# Side-chain variants of a minibinder against a Lysinibacillus DUF3969 protein

We start with a 71-residue minibinder that lays two helices across a largely helical face of its target, a DUF3969 domain-containing protein from Lysinibacillus.

Here is the target, which may be one domain of that protein: MNKLLLNTTNNEELEKLLLINVIGLIEALKKDLLTIEETEKVLFNPYTMDLLQSKGISKEILEIIHLGTELEDIVSLMPEKLFESLSEIEYESIAQLEQRKAYKFRNKVIESIN

And here is the starting design: SKSGAEIEREAAIRQLQRLIPAIEEFIAARKRAKENGELSGGEQKEAAEESEVDVLLLRWHRARLAELLAQ

Computed backbone of the complex, before any changes:
Amino acid sequence: MNKLLLNTTNNEELEKLLLINVIGLIEALKKDLLTIEETEKVLFNPYTMDLLQSKGISKEILEIIHLGTELEDIVSLMPEKLFESLSEIEYESIAQLEQRKAYKFRNKVIESIN
Amino acid sequence: SKSGAEIEREAAIRQLQRLIPAIEEFIAARKRAKENGELSGGEQKEAAEESEVDVLLLRWHRARLAELLAQ
């Protein structure tokens, strides 16, 4: 079994990769290509939030991921708000990514798959 | 009249105020089901894992709600 290895020695690169990942997860959710449960395994969970906070990831990105962790309960308790929530997460992610547009990736993102 | 930002802040507060007690009840319901002997061994493990996640989520939700109310 191969594993995806992210090069995370640089928080600016990590933040940019996280935002790209969020946008991709939201688009896949909108198209029924992923379930909310799958996005929880990938990114939208409190264990990941604790890890990213400990690495000093920006508050704005943590808030975006936090909105993602609400999605499962939104579907259950207030399903009429699901589209609005997905749109908010995507909009904020694009805005944060736009702020980082000048930073150019310097490292190979995928090194090995085990 | 309210600005767009204030409308968004108030909506986030209302959402968290609905989510927090619902998650608290999910935890309590799993605890009652375990105490009443309603869960198999596999279901007990799953319920414990779900409650662990919910406890961590509550910490994040409560912190965010407190921050929004303080604005």
């Amino acid at each position: 079994m191969n594993k995806l290895l992210l090069n995370t020695t640089n928080n600016e690169e990590l933040e940019k990769l996280l935002l790209i990942n969020v946008i991709g997860l939201i688009e896949a959710l909108k198209k029924d290509l992923l379930t909310i449960e799958e996005t929880e395994k990938v990114l939208f969970n409190p264990y990941t939030m604790d890890l990213l906070q400990s690495k000093g990831i920006s508050k704005e990105i943590l808030e975006i991921i936090h909105l993602g962790t609400e999605l499962e309960d939104i579907v259950s308790l207030m399903p009429e708000k699901l589209f609005e929530s997905l749109s908010e997460i995507e909009y904020e992610s694009i805005a944060q990514l736009e702020q980082r547009k000048a930073y150019k990736f310097r490292n190979k993102v995928i090194e090995s798959i085990n | 009249s309210k600005s767009g930002a204030e409308i968004e802040r108030e909506a986030a507060i209302r959402q968290l105020q609905r989510l927090i007690p619902a998650i608290e009840e999910f935890i309590a319901a799993r605890k009652r089901a375990k105490e009443n002997g309603e869960l198999s061994g596999g279901e007990q493990k799953e319920a414990a894992e779900e409650s662990e996640v919910d406890v961590l989520l509550l910490r994040w939700h409560r912190a965010r709600l407190a921050e929004l109310l303080a604005q």

The binder's first helix sets Q15, R18, L19 and A22 against the target's stretch from E70 to M78. Its second helix brings E52, V53, L56 and L57 around target P46 and Y47, rests W60 beside target M49, and ends with salt bridges to target E63 and K59.

The structures and the changes in binding all come from computation, with nothing measured at the bench. At each step we mutate the current lead, the best binder so far, and compare the variant with it.

## 1. L19→A

We begin in the first helix with L19→A, and predicted binding is sharply reduced. The leucine lies against target E70, D73 and M78, whereas the alanine variant cannot be placed on the target with confidence. A methyl group is probably too small to fill that space. The starting design remains the current lead.

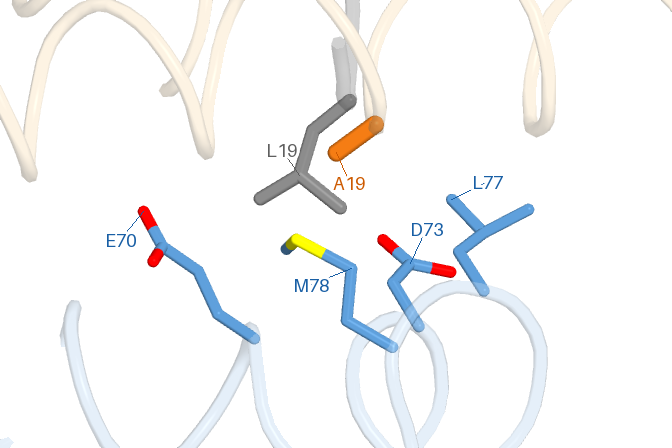
L19→A is shown with the old side chain in gray, the new one in orange, and target E70, D73, L77 and M78 in blue. The close-ups each come from a single predicted structure, whose polar contacts are dashed; a bond that most other predictions lack is treated as absent in the text.

## 2. L56→I/W60→L

In the second helix, L56→I/W60→L comes out far behind in the prediction. Beforehand, L56 covers target P46 and Y47, while W60 touches target M49, Q53 and H66 and hydrogen-bonds to D50. Afterward we have no reliable placement to inspect. Losing the broad tryptophan ring is a plausible cause, but this step cannot separate the two mutations.

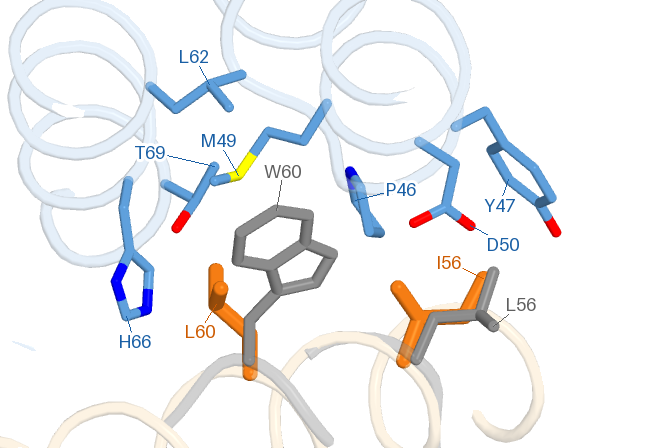
The L56→I/W60→L variant is laid onto the earlier design's pose, near target P46, Y47, M49, D50 and H66.

## 3. E8→K

With E8→K, the design is predicted to bind more tightly. The glutamate, early in the first helix, has no steady partner, but lysine forms a salt bridge with target E92. Reversing the charge seems to make use of an acidic patch at the edge of the site. We carry K8 forward in the current lead.

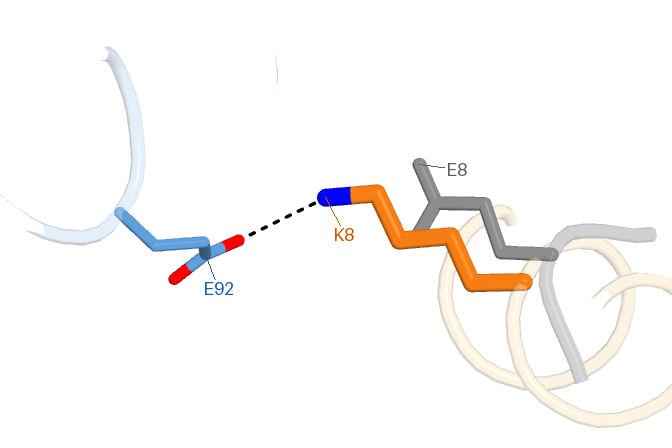
E8→K appears beside target E92.

## 4. E52→M

E52→M leaves predicted binding about the same. In the second helix, glutamate both leans on target Y47 and hydrogen-bonds to it, while methionine only grazes it. That suggests these contacts contribute little, and we keep the current lead.

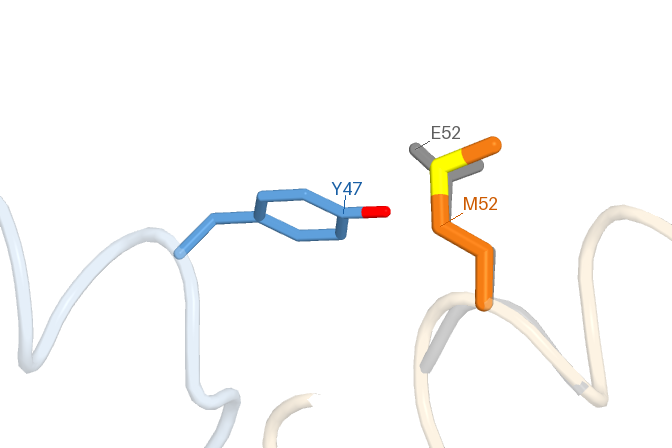
Here we see E52→M with target Y47.

## 5. Q15→V/L19→H

The pair Q15→V/L19→H is predicted to bind much more weakly. Valine keeps the glutamine's contact with target M78 but loses I74 and the hydrogen bond to E70. Histidine touches only target D73, giving up the leucine's contacts with E70 and M78. Nearby, binder R18 shifts its packing from target M78 to L77, and binder A22 loses L77. A polar ring may fit the leucine's place poorly, although either mutation could contribute.

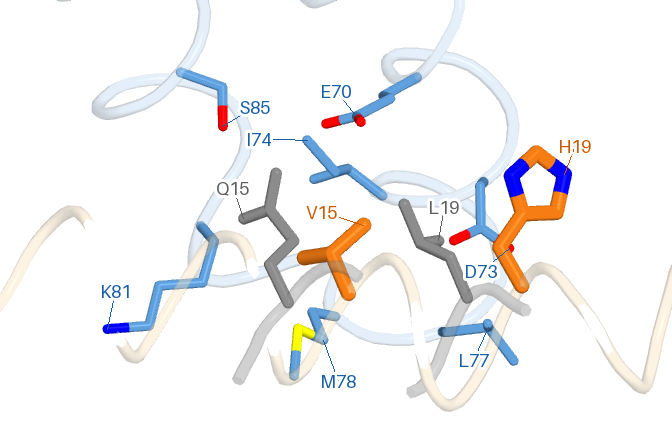
Q15→V/L19→H is drawn with target residues including E70, D73, I74, L77 and M78.

## 6. L16→K

Next is L16→K, and predicted binding is reduced. This first-helix leucine hardly reaches target E70, while lysine makes a salt bridge to it and a hydrogen bond to target H66. However, binder Q15 loses target I74, and binder L19 loses target D73. The new polar contacts may not repay the disturbance to their neighbors, so L16 stays.

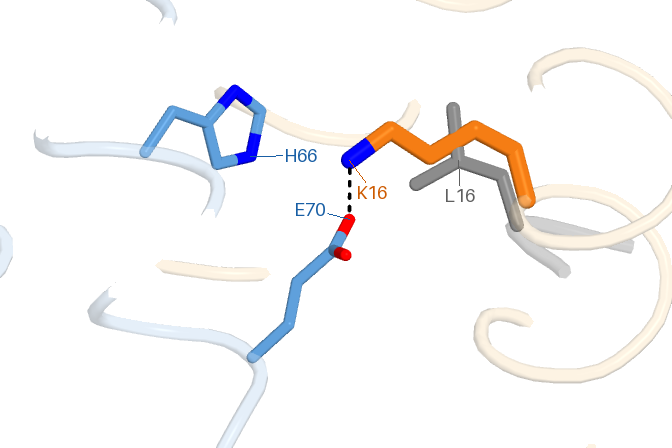
L16→K is shown alongside target H66 and E70.

## 7. L57→K

L57→K comes out level in the prediction. Leucine sits against target P46 and T69; lysine keeps P46 and trades T69 for salt bridges with target E72 and D73. The charge pairing may simply offset the lost packing and the cost of drawing lysine out of water. The current lead is unchanged.

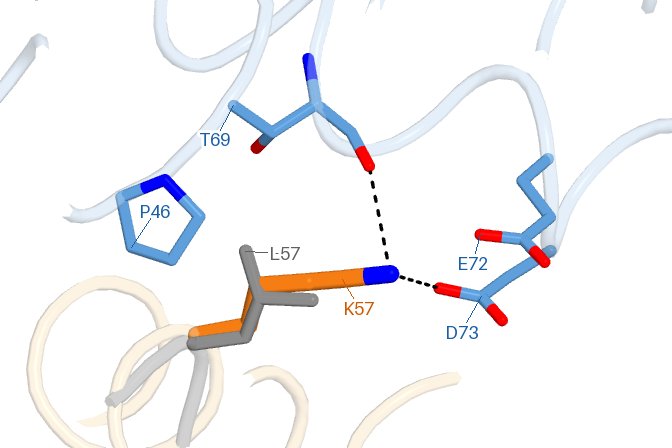
Target P46, T69, E72 and D73 accompany L57→K.

## 8. L57→K/E67→P

Combined as L57→K/E67→P, the mutations are predicted to weaken binding. K57 again pairs with target E72 and D73, now without touching P46. Near the end of the second helix, proline removes the glutamate's salt bridge to target K59. Since L57→K alone makes little difference on this same lead, proline is the likelier cause, through the lost charge pair or its tendency to disrupt helices.

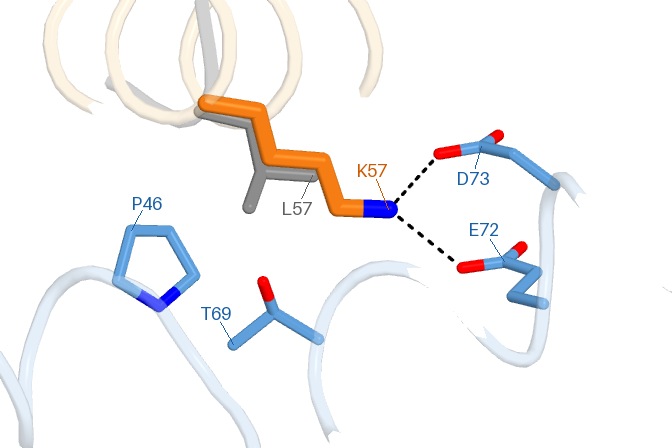
This view shows L57→K with target P46, T69, E72 and D73.

## 9. R18→I/I23→V

Back in the first helix, R18→I/I23→V comes out ahead in the prediction. I18 keeps the arginine's contact with target M78 but loses its hydrogen bond to the backbone of target L77. V23 only brushes target D73, where isoleucine rests against it. A nonpolar neighbor may suit M78, but the contacts do not really explain the gain, and neither mutation is tested alone. Both enter the current lead.

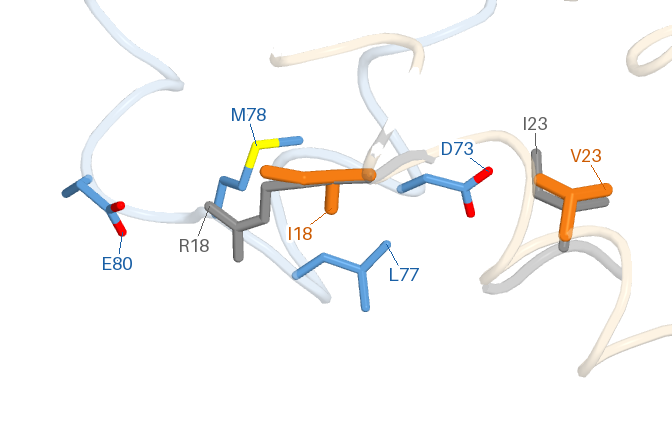
R18→I/I23→V is pictured with target D73, L77, M78 and E80.

## 10. Q44→E

After Q44→E, predicted binding is essentially unchanged. Neither side chain at this second-helix position makes lasting contact with the target, which probably explains the indifference. Binder K8 loses a salt bridge to target E88 at no evident cost. We stay with Q44.

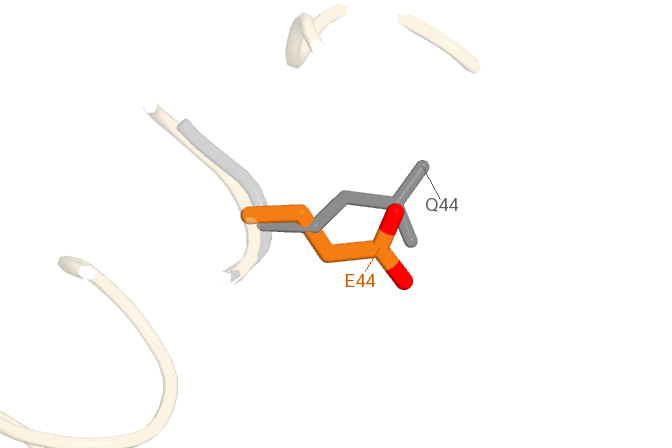
Q44→E is shown with no target residue near enough to draw.

## 11. Q15→M

Q15→M is predicted to bind about as tightly as the current lead. Methionine preserves the contacts with target I74 and M78 but gives up the hydrogen bond to E70. Elsewhere, binder L19 loses target D73 and M78, while binder R59 gains a salt bridge to target D50. The glutamine's hydrogen bond looks dispensable, though methionine is not carried forward.

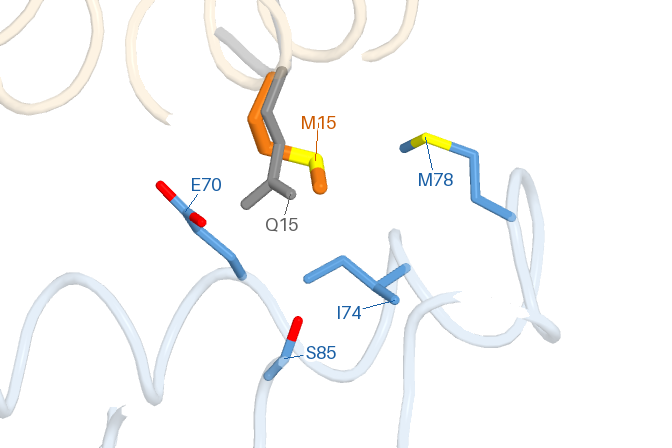
Q15→M appears with target E70, I74, M78 and S85.

## 12. A12→R

Now take A12→R: predicted binding is improved. Alanine has no steady target contact, while arginine reaches from the first helix to form salt bridges with target E63 and E70 and lie against target L67. Its length and charge seem well matched to a nonpolar spot flanked by acids. Binder F26 also gains target L77, although binder Q15 loses its packing on target I74 and M78. R12 joins the current lead.

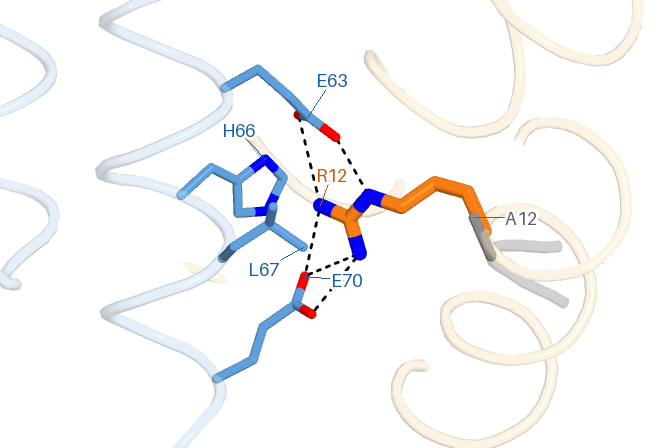
A12→R is drawn among target E63, H66, L67 and E70.

## 13. W60→L

On its own, W60→L brings a large drop in predicted binding. Tryptophan spans target M49 and Q53 and hydrogen-bonds to D50. Leucine touches target M49 and H66, but loses Q53 and has no side-chain donor for that bond. Binder L19, F26 and E52 lose packing too, suggesting that the large ring helps seat both helices. We keep W60.

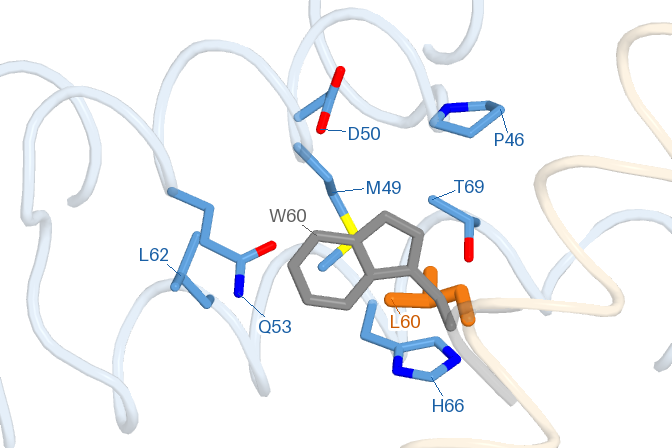
W60→L is shown with target residues including M49, D50, Q53 and H66.

## 14. L56→K

With L56→K, the prediction is about even. Lysine covers target P46 and Y47 as leucine does, presumably with the hydrocarbon part of its chain, and adds a salt bridge to target D50. Binder F26 and E52 lose packing, which may cancel any benefit. The current lead stands.

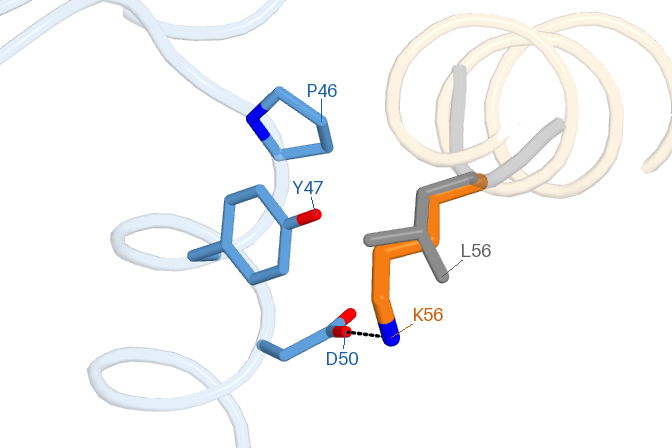
L56→K is seen next to target P46, Y47 and D50.

## 15. L19→A/R59→I

The L19→A/R59→I variant is predicted to bind more weakly. Alanine still touches target E70 but no longer reaches M78, and binder A22 and F26 both lose target L77. In the second helix, R59 only skims target D50, and isoleucine finds no steady partner. Given step 1, the shortened side chain at 19 is the likelier cause.

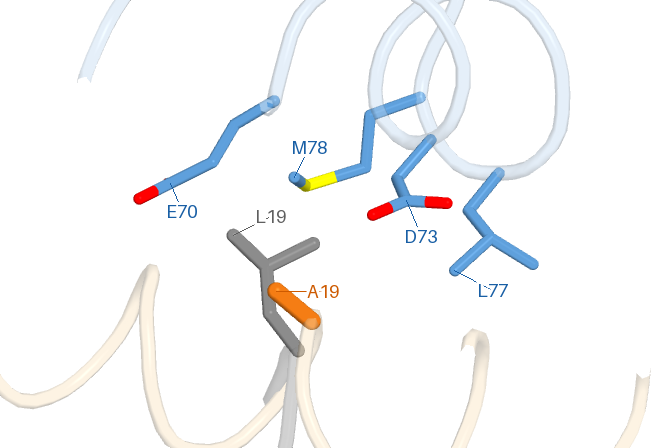
This close-up shows L19→A with target E70, D73, L77 and M78.

## 16. L57→K

We return to L57→K, now on the lead carrying R12, and predicted binding holds steady. Lysine keeps target P46, replaces packing on T69 with a hydrogen bond to its backbone, and forms a salt bridge with target D73. As in step 7, this looks like an even trade, and leucine stays.

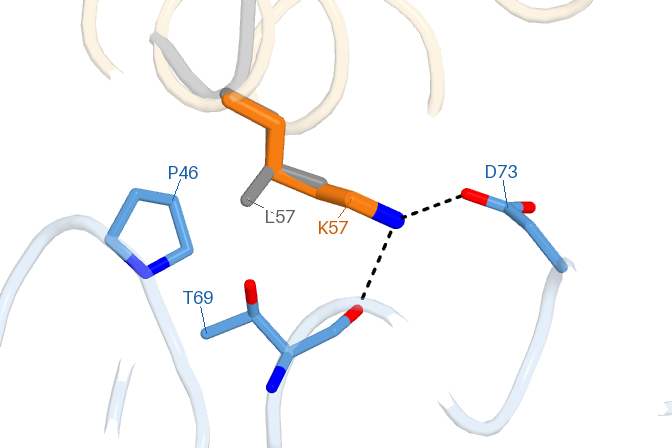
L57→K is pictured beside target P46, T69 and D73.

## 17. F26→K

F26→K makes no appreciable difference to predicted binding. In the first helix, the ring's contact with target L77 gives way to a salt bridge with target D73, and binder L19 loses target M78. Either chemistry seems acceptable here, and the current lead keeps F26.

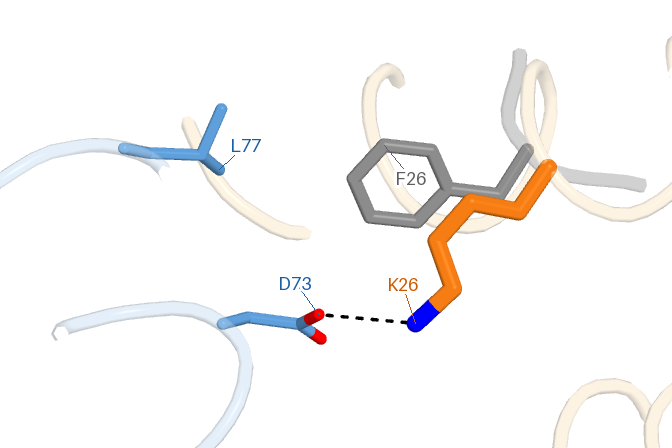
F26→K appears with target D73 and L77.

## 18. Q15→I/F26→Y

Together, Q15→I/F26→Y roughly ties with the current lead in the prediction. Isoleucine exchanges the hydrogen bond to target E70 for contact with M78. Tyrosine only brushes target D73, S76 and L77, where phenylalanine rests on L77. We adopt neither, but the tolerance at 15 hints that histidine at 19 is the larger problem in step 5.

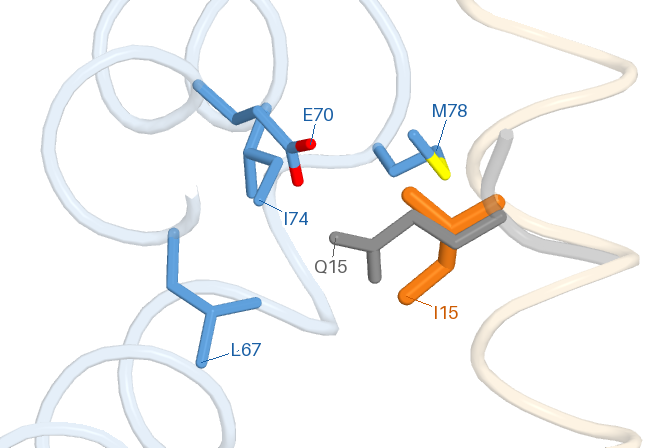
Q15→I is drawn with target L67, E70, I74 and M78.

## 19. V53→T

For V53→T, predicted binding is about unchanged. Threonine has nearly the shape of valine and keeps its contacts with target P46 and Y47, although neighboring binder E52 loses its hold on Y47. Shape may matter more here than a purely nonpolar surface. V53 stays.

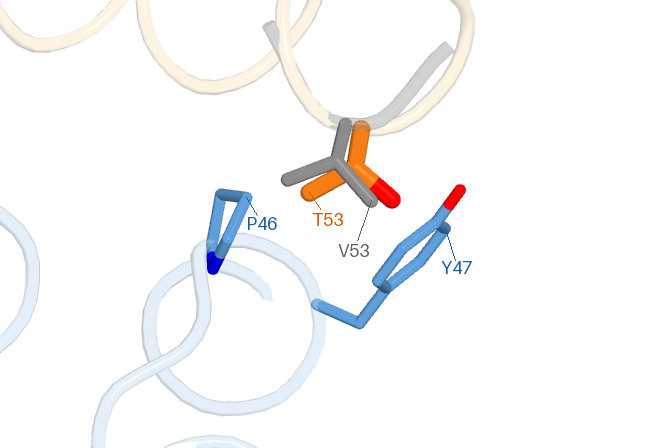
V53→T is shown against target P46 and Y47.

## The resulting design and what the target asks for

The best design overall carries E8→K/A12→R/R18→I/I23→V and is predicted to bind far more tightly than the start.

Its sequence is: SKSGAEIKREARIRQLQILIPAVEEFIAARKRAKENGELSGGEQKEAAEESEVDVLLLRWHRARLAELLAQ

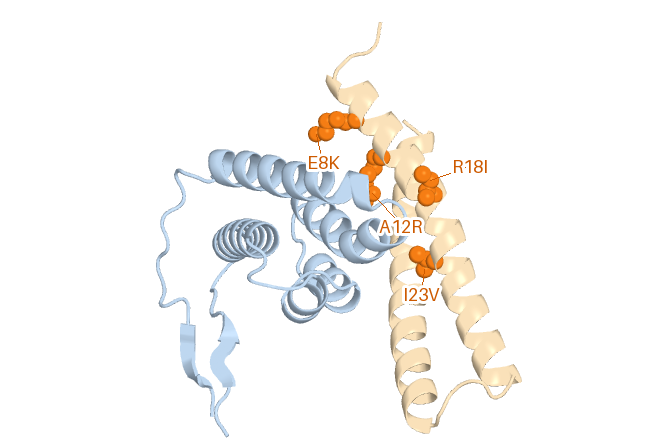
The whole final complex is shown with the target in pale blue, the binder in pale orange, and side chains that differ from the start as orange spheres.

The predictions favor an anchor on each binder helix: leucine at 19, against target E70 and M78, and tryptophan at 60, covering target M49 and Q53 while hydrogen-bonding to D50. They also favor long, positive side chains where the binder otherwise makes no contact, with lysine at 8 reaching target E92 and arginine at 12 reaching target E63 and E70. Isoleucine at 18 and valine at 23 are supported only as a pair.

Binder positions 15, 26, 52, 53, 56 and 57 are more forgiving, and a new salt bridge that comes with lost packing brings no predicted gain there. The changes to avoid are a small residue at 19, leucine at 60, lysine at 16, and probably histidine at 19 and proline at 67. On this acidic face, the predictions favor keeping both anchors seated and adding positive charge from unused positions within reach of the target's acids.